# Shaping a nanobody interface against Gar1

The target was Gar1, an H/ACA RNA-protein complex protein from Cuniculiplasma, or possibly one domain of it: MQISLPIYHDLGNEFVVLNVSEDLINRAVFDNKGNKVGRIVRIIGPISEPMGVVVLSKKFDSEDRRVFVKN

The starting binder was a nanobody (VHH): QVQLQESGGGSVQAGGSLRLSCVASGSTSNIVAMDWYRQAPGKQRELVAGILRGGATLYGDFVKGRFTISRDNAKNTVYLQMDSLKPEDTAVYYCAAFSLPPGSPPPNYWGHGTQVTVSS

Folding the sequences together gives this model.
Amino acid sequence: MQISLPIYHDLGNEFVVLNVSEDLINRAVFDNKGNKVGRIVRIIGPISEPMGVVVLSKKFDSEDRRVFVKN
Amino acid sequence: QVQLQESGGGSVQAGGSLRLSCVASGSTSNIVAMDWYRQAPGKQRELVAGILRGGATLYGDFVKGRFTISRDNAKNTVYLQMDSLKPEDTAVYYCAAFSLPPGSPPPNYWGHGTQVTVSS
């Protein structure tokens, strides 16, 4: 089962994702084809509405605006 | 479809304030965030501020402390309070909406922009 993380902002080498919790820190993120594209390096924002910062291991431009974390 | 209409732009002297508004209409139930971007002539468009449905905010590094984003959920309206304005804040300011409908990636929605001019 995969957790879908919508991509909210693209900051170049990093992007901000939604639908995260603190237990996802350091988790690898994958594109919709299952390729690893980066890692969640920190969680920001209030506890009630946290956001994740992902550092990309390669440039990608996902038209579906999502990355995934494997359970 | 979502329509976004900005208002509140204009001319102001350095040190002054402006309040921008953006009203969302149409199919707004899947909007999870609304943002302000700006674009000055010859520059790339850049994030100014964003606000999520639950109230969490995100600011571009250059505007932290001077601008405040807020929203009125009942009116589907987002505001940008701009204080301590500088000539380098001169730009067209765009409202954007981030929508997450079930099952597919959403299109980004953009307003037509409102001009902000700050003179020294």

The site combined the target's strand residues P6, Y8, H9, V16, M51 and R66 with its loop residues I7, L11, L18, P46, E49, D64 and R65. At the start, all three binder CDRs met around target Y8, the framework reached target H9, and the CDR2 backbone hydrogen-bonded to target E49. Numbering is sequential along each chain and follows no antibody scheme.

All structures and effects on binding were computed, and none was measured. Each candidate was made from, and compared with, the best design so far, called the baseline.

## CDR2 and the surroundings of target Y8

The first candidate, L52V in CDR2, came out behind in the prediction. Binder L52 had rested against target Y8, E49 and M51, whereas the valine variant could not be placed reliably. Valine is also hydrophobic, but it is shorter and probably could not span this patch.

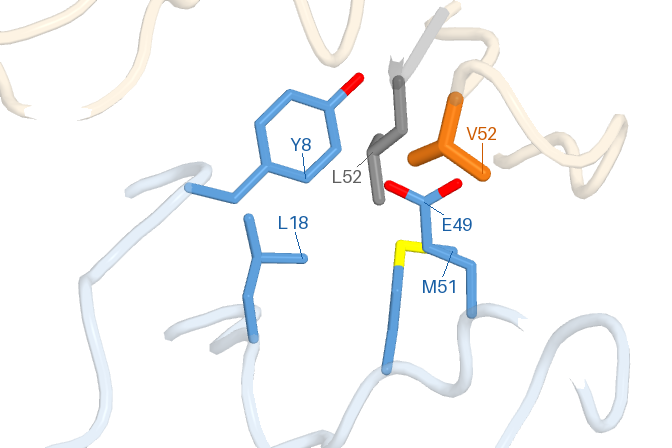
L52V is shown beside target Y8, L18, E49 and M51, with the old side chain gray, the new one orange and target residues blue. Throughout, dashed lines are the polar contacts of just the one model drawn; the text follows the consensus of the predictions, so the two can differ.

With R53P/F98Y, the modelled interaction stayed about the same. Binder position 53 in CDR2 only grazed target E49, whether arginine or proline. In CDR3, F98 had lain against target Y8 and L18. Tyrosine kept the Y8 contact, lost L18 and hydrogen-bonded to the backbone of target I7. The edits could have been neutral or could have offset each other, and neither was kept.

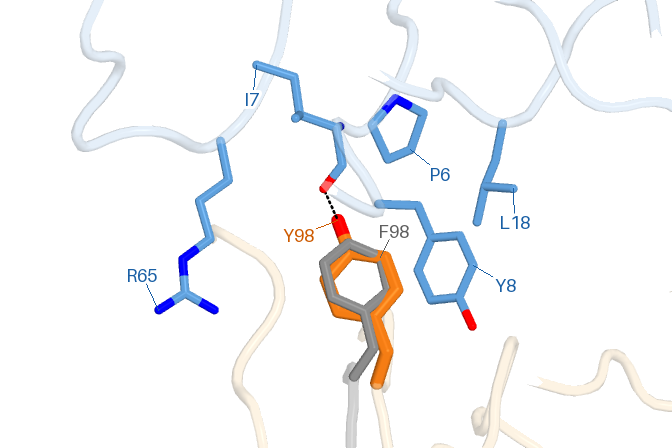
F98Y is shown with target P6, I7, Y8, L18 and R65.

The CDR2 pair I51F/R53K weakened the modelled interaction. Binder I51 had only brushed target Y8, as R53 had target E49, and the variant's placement was uncertain. Lysine preserves the charge, so the bulkier ring at 51 was the likelier cause, though the pair could not establish that.

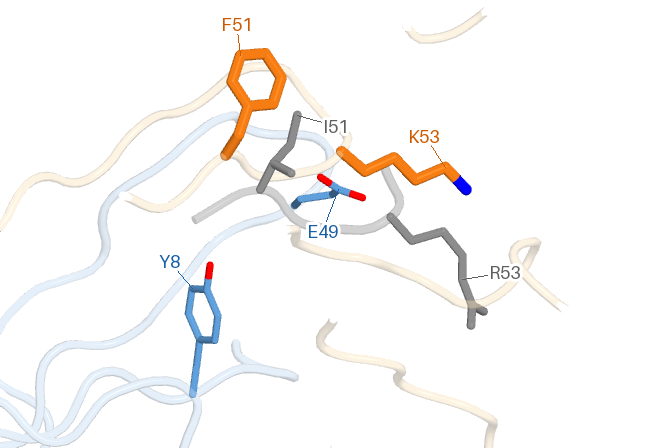
I51F/R53K is shown with target Y8 and E49.

A33G/T57A, in CDR1 and CDR2, came out ahead in the prediction and became the baseline. Binder A33 had pressed against target Y8, which glycine scarcely reached, while position 57 remained marginal to target M51. The gains lay nearby: the backbone of binder I51 hydrogen-bonded to target Y8, and binder L58 met target M51. Smaller side chains may have let the surfaces settle closer, but neither edit could be credited alone.

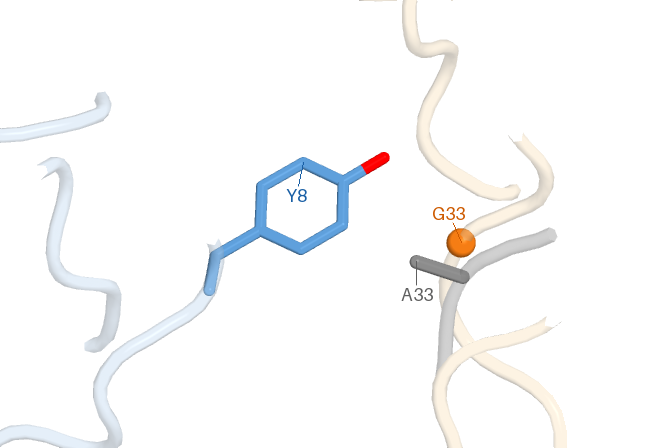
A33G is shown beside target Y8.

## The CDR3 loop

F98Y/P102F fell behind the new baseline in the prediction. Binder F98 had contacted target I7 and Y8, while tyrosine lay against Y8 and H9 and hydrogen-bonded to the Y8 backbone. Binder P102 had lacked a steady partner, and phenylalanine reached target P6 and L18. However, binder D35 lost its packing against target Y8, as did binder L100 against target P6. The new contacts seem to have come at the expense of existing ones.

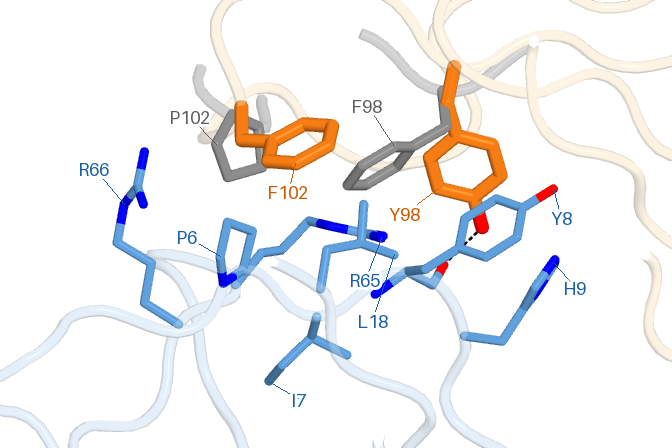
F98Y/P102F is shown with target P6, I7, Y8, H9 and L18.

The modelled interaction also got weaker with P102D. The proline had no lasting target contact to lose, and the variant had no dependable position, so contacts did not explain the result. Proline restricts the backbone and may have helped to shape CDR3.

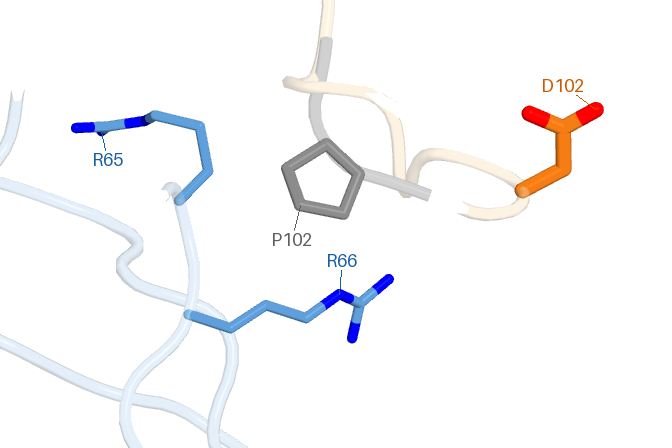
P102D is overlaid on the baseline pose near target R65 and R66.

## The CDR2 face and neighbouring CDR1

I51D/A56L made the modelled interaction much weaker. In the baseline, the backbone of binder I51 bonded to target Y8, while binder A56 nestled against target P46 and E49 and made a backbone hydrogen bond to E49. No reliable complex emerged for the variant. Position 51 usually points into a nanobody's core, where a charge is costly, and leucine may have crowded position 56. Either could account for the loss.

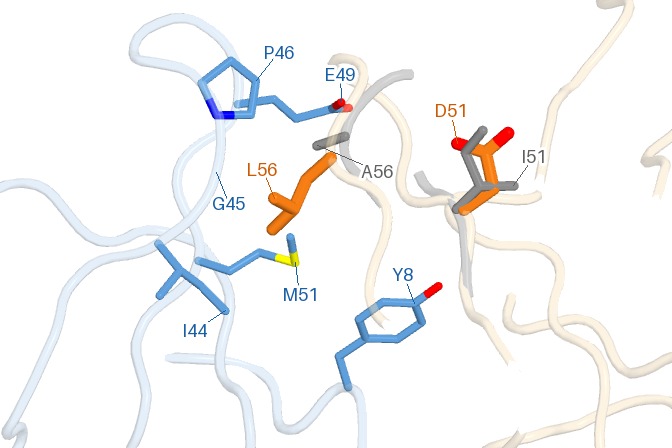
I51D/A56L is overlaid on the baseline pose with target Y8, P46, E49 and M51.

L52T came out far behind in the prediction. Binder L52 now bridged target Y8, L18, E49 and M51, and with threonine the binding arrangement was unresolved. Threonine resembles valine in shape but carries a hydroxyl, so it probably combined short reach with a polarity ill suited to this largely nonpolar patch.

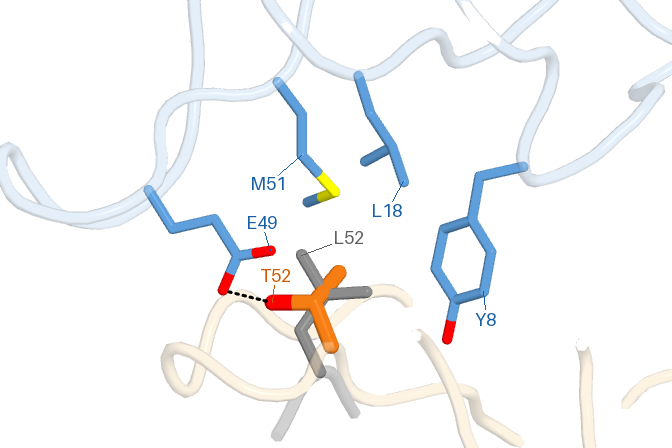
L52T is shown with target Y8, L18, E49 and M51.

With L58P, the modelled interaction became much weaker. Binder L58 had covered target Y8, H9, V16 and M51, and the proline variant could not be positioned with confidence. Proline lacks both leucine's reach and a backbone NH, so it may have removed packing and distorted the strand together.

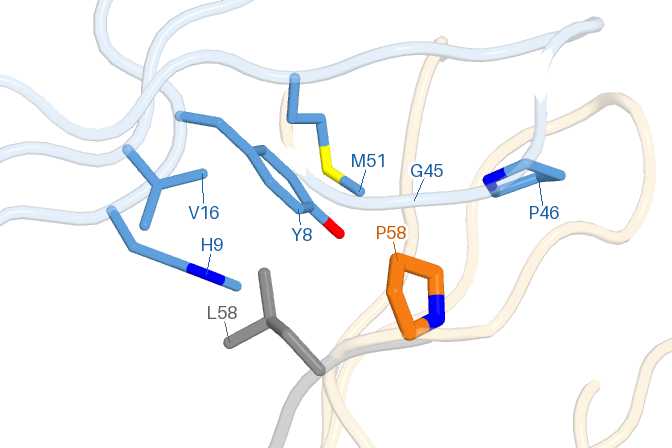
L58P is shown with target Y8, H9, V16 and M51.

G33R in CDR1 left the candidate far behind in the prediction. The glycine had made only glancing contact with target Y8, and arginine gave no trustworthy placement. Slight contact need not mean spare room: alanine had already reached Y8 from here, so a long, charged side chain probably did not fit.

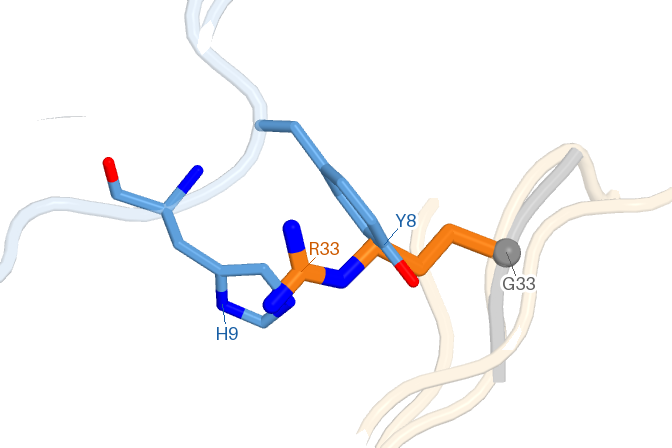
G33R is overlaid on the baseline pose beside target Y8 and H9.

## The CDR2 turn and the rim around target Y8

R53P on its own made the modelled interaction much stronger, and it joined A33G/T57A in the baseline. Like arginine, proline only skimmed target E49. The new contact was in CDR3, where binder N108 hydrogen-bonded to target R65. Local contacts therefore did not explain the gain. Proline may have steadied the turn that presents the backbone of binder G54, G55 and A56 to target E49.

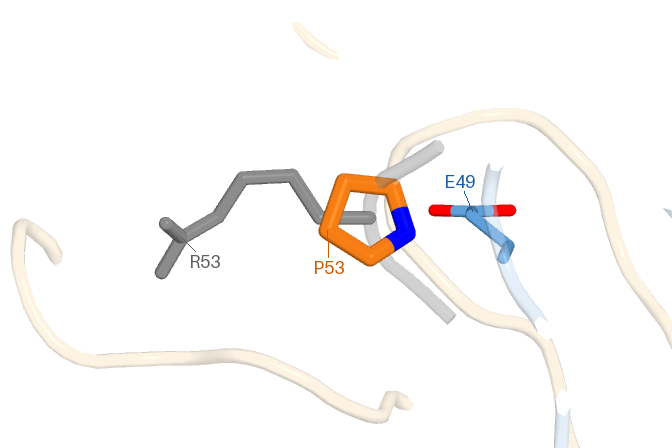
R53P is shown beside target E49.

F98Y, now tried alone, came out behind in the prediction. Binder F98 had contacted target I7, Y8, L18 and R65. Tyrosine kept I7 and Y8 and bonded to the I7 backbone, but gave up L18 and R65. The bond from binder N108 to target R65 also disappeared, and target H9 switched its hydrogen bond from binder D35 to Y37. Satisfying the hydroxyl may have pulled the ring from a better seat. Such a cost could have masked the benefit of R53P in the earlier pair, although the baseline was different then.

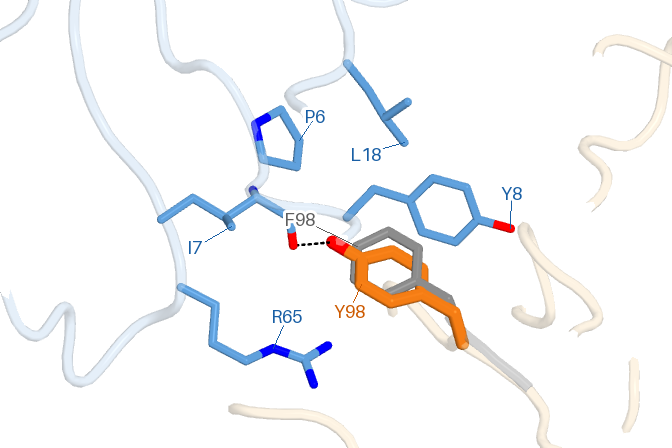
F98Y is shown among target P6, I7, Y8, L18 and R65.

The modelled interaction got much weaker with I51F alone. Binder I51 had bonded to target Y8 through its backbone, and the variant had no well-defined placement. Phenylalanine offers the same backbone groups, which suggested that isoleucine's side chain held them in position. That reading also fitted the earlier pairs containing I51F and I51D.

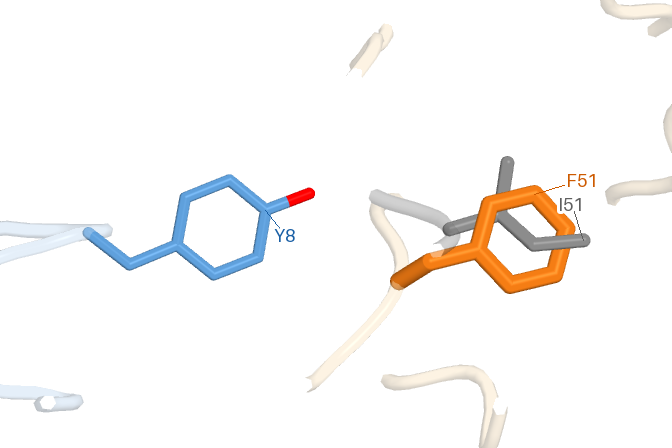
I51F is overlaid on the baseline pose beside target Y8.

M34Y in CDR1 fell far behind in the prediction. Binder M34 had hardly met target Y8, and the variant's complex was uncertain, so contacts offered little explanation. This residue normally faces the nanobody's core, where a rigid ring could have displaced neighbours such as binder D35.

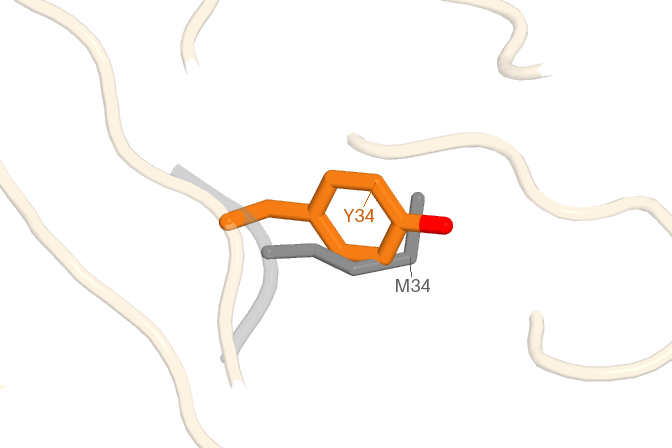
M34Y is shown with no target residue close enough to be drawn.

G33F greatly weakened the modelled interaction. Glycine had sat at the edge of contact with target Y8, and phenylalanine yielded no convincing arrangement. An aromatic side chain had now fared like a charged one, pointing to size as the likely problem at binder position 33.

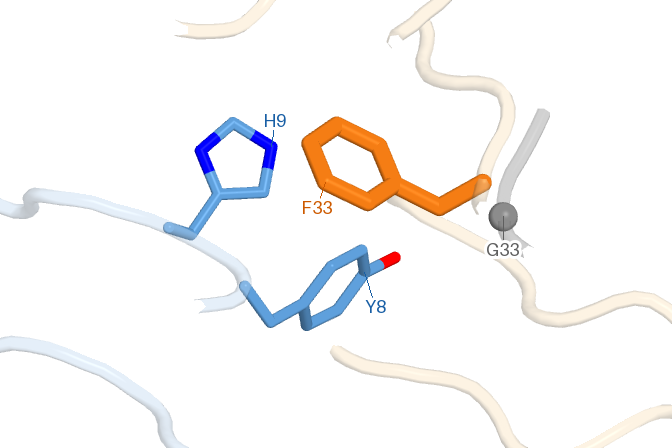
G33F is shown with target Y8 and H9.

## CDR3 beside target R65, and the CDR2 patch

P107K came out ahead in the prediction and was carried into the baseline. Binder P107 had no persistent contact, and lysine only brushed target R65. Binder P106 gained contact with target P6, while binder Y37 settled against target H9 and took over its hydrogen bond from D35. Lysine and arginine are both positive, so attraction between them was an unlikely cause. Removing the proline may instead have let CDR3 seat its neighbour better.

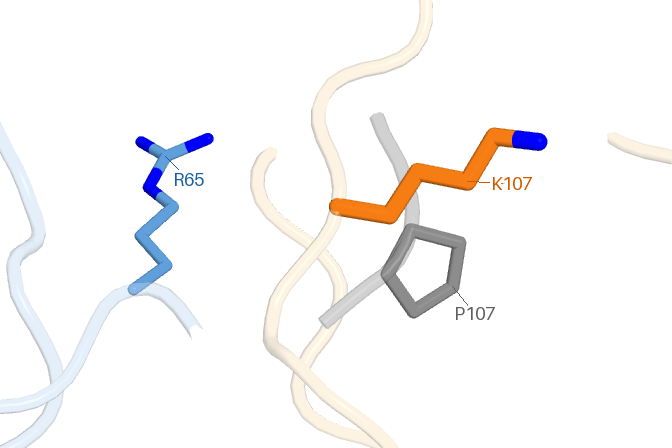
P107K is shown beside target R65.

With S104Q/P106Q, the modelled interaction became much weaker. Binder position 104 stayed on the fringe of target R66. Binder P106 had fitted against target P6, R65 and R66, while glutamine kept P6 and R65 and hydrogen-bonded to the backbone of target I7 and R65. Elsewhere, binder F98 lost target R65 and binder P105 lost target D64. The new bonds apparently did not repay the lost packing and rigidity, though the edits were not tested separately.

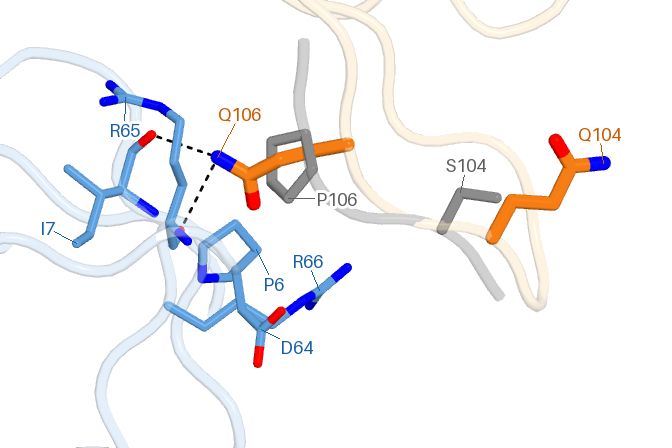
S104Q/P106Q is shown with target P6, I7, D64, R65 and R66.

L52Y/P105Y came out far behind in the prediction. Binder L52 had spanned target Y8, L18, E49 and M51, and binder P105 had leaned on target D64. The variant could not be located reliably on the target. Tyrosine may have overfilled the CDR2 patch, changed the shape of CDR3, or both.

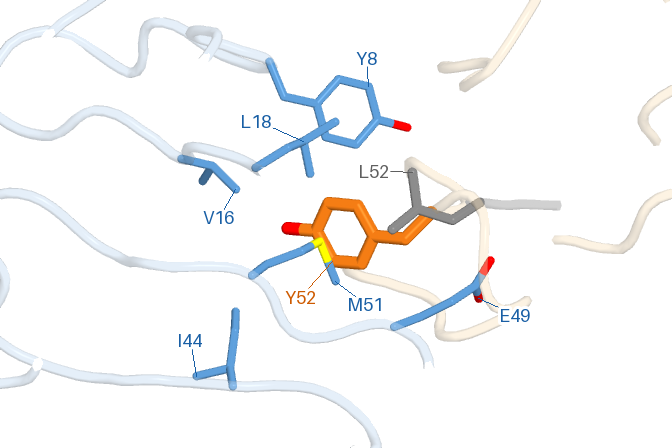
L52Y is overlaid on the baseline pose with target Y8, L18, E49 and M51.

## The whole interface

The best design carried A33G/R53P/T57A/P107K, and its modelled interaction was much stronger than that of the start, with a confidently predicted interface. Its sequence was: QVQLQESGGGSVQAGGSLRLSCVASGSTSNIVGMDWYRQAPGKQRELVAGILPGGAALYGDFVKGRFTISRDNAKNTVYLQMDSLKPEDTAVYYCAAFSLPPGSPPKNYWGHGTQVTVSS

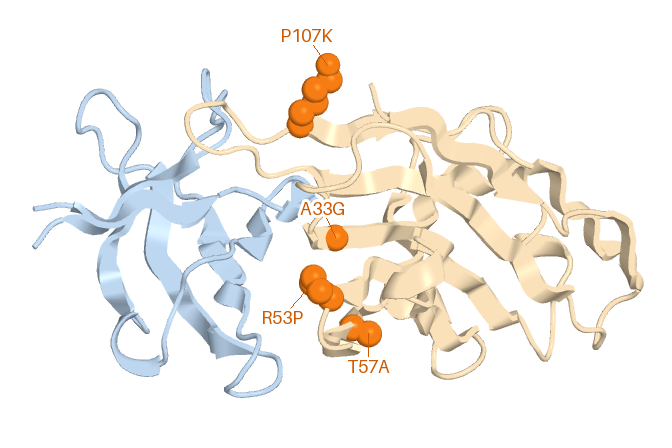
The final complex is shown with the target pale blue, the binder pale orange and the side chains that differ from the start as orange spheres.

The predictions favored a binder that enclosed target Y8 and the nearby L18 and M51 with closely fitted nonpolar side chains: leucine at 52 and 58, and phenylalanine rather than tyrosine at 98. Binder D35 and Y37 supplied hydrogen bonds to target Y8 and H9, with L47 and L100 adding packing, though none of these was varied. Target E49 was held by the backbone of the binder's small residues 54 to 56, best preceded by proline at 53. In CDR3, the favored arrangement set prolines 105 and 106 against target P6 and D64 to R66, placed lysine at 107, and bonded N108 to target R65.

The predictions also favored glycine at binder position 33 together with alanine at 57, and keeping M34 and I51 as likely supports. They disfavored bulk at 33, rings at 34 or 51, shorter branched residues at 52, proline at 58, aspartate at 102, and new hydrogen bonds gained at the cost of established packing.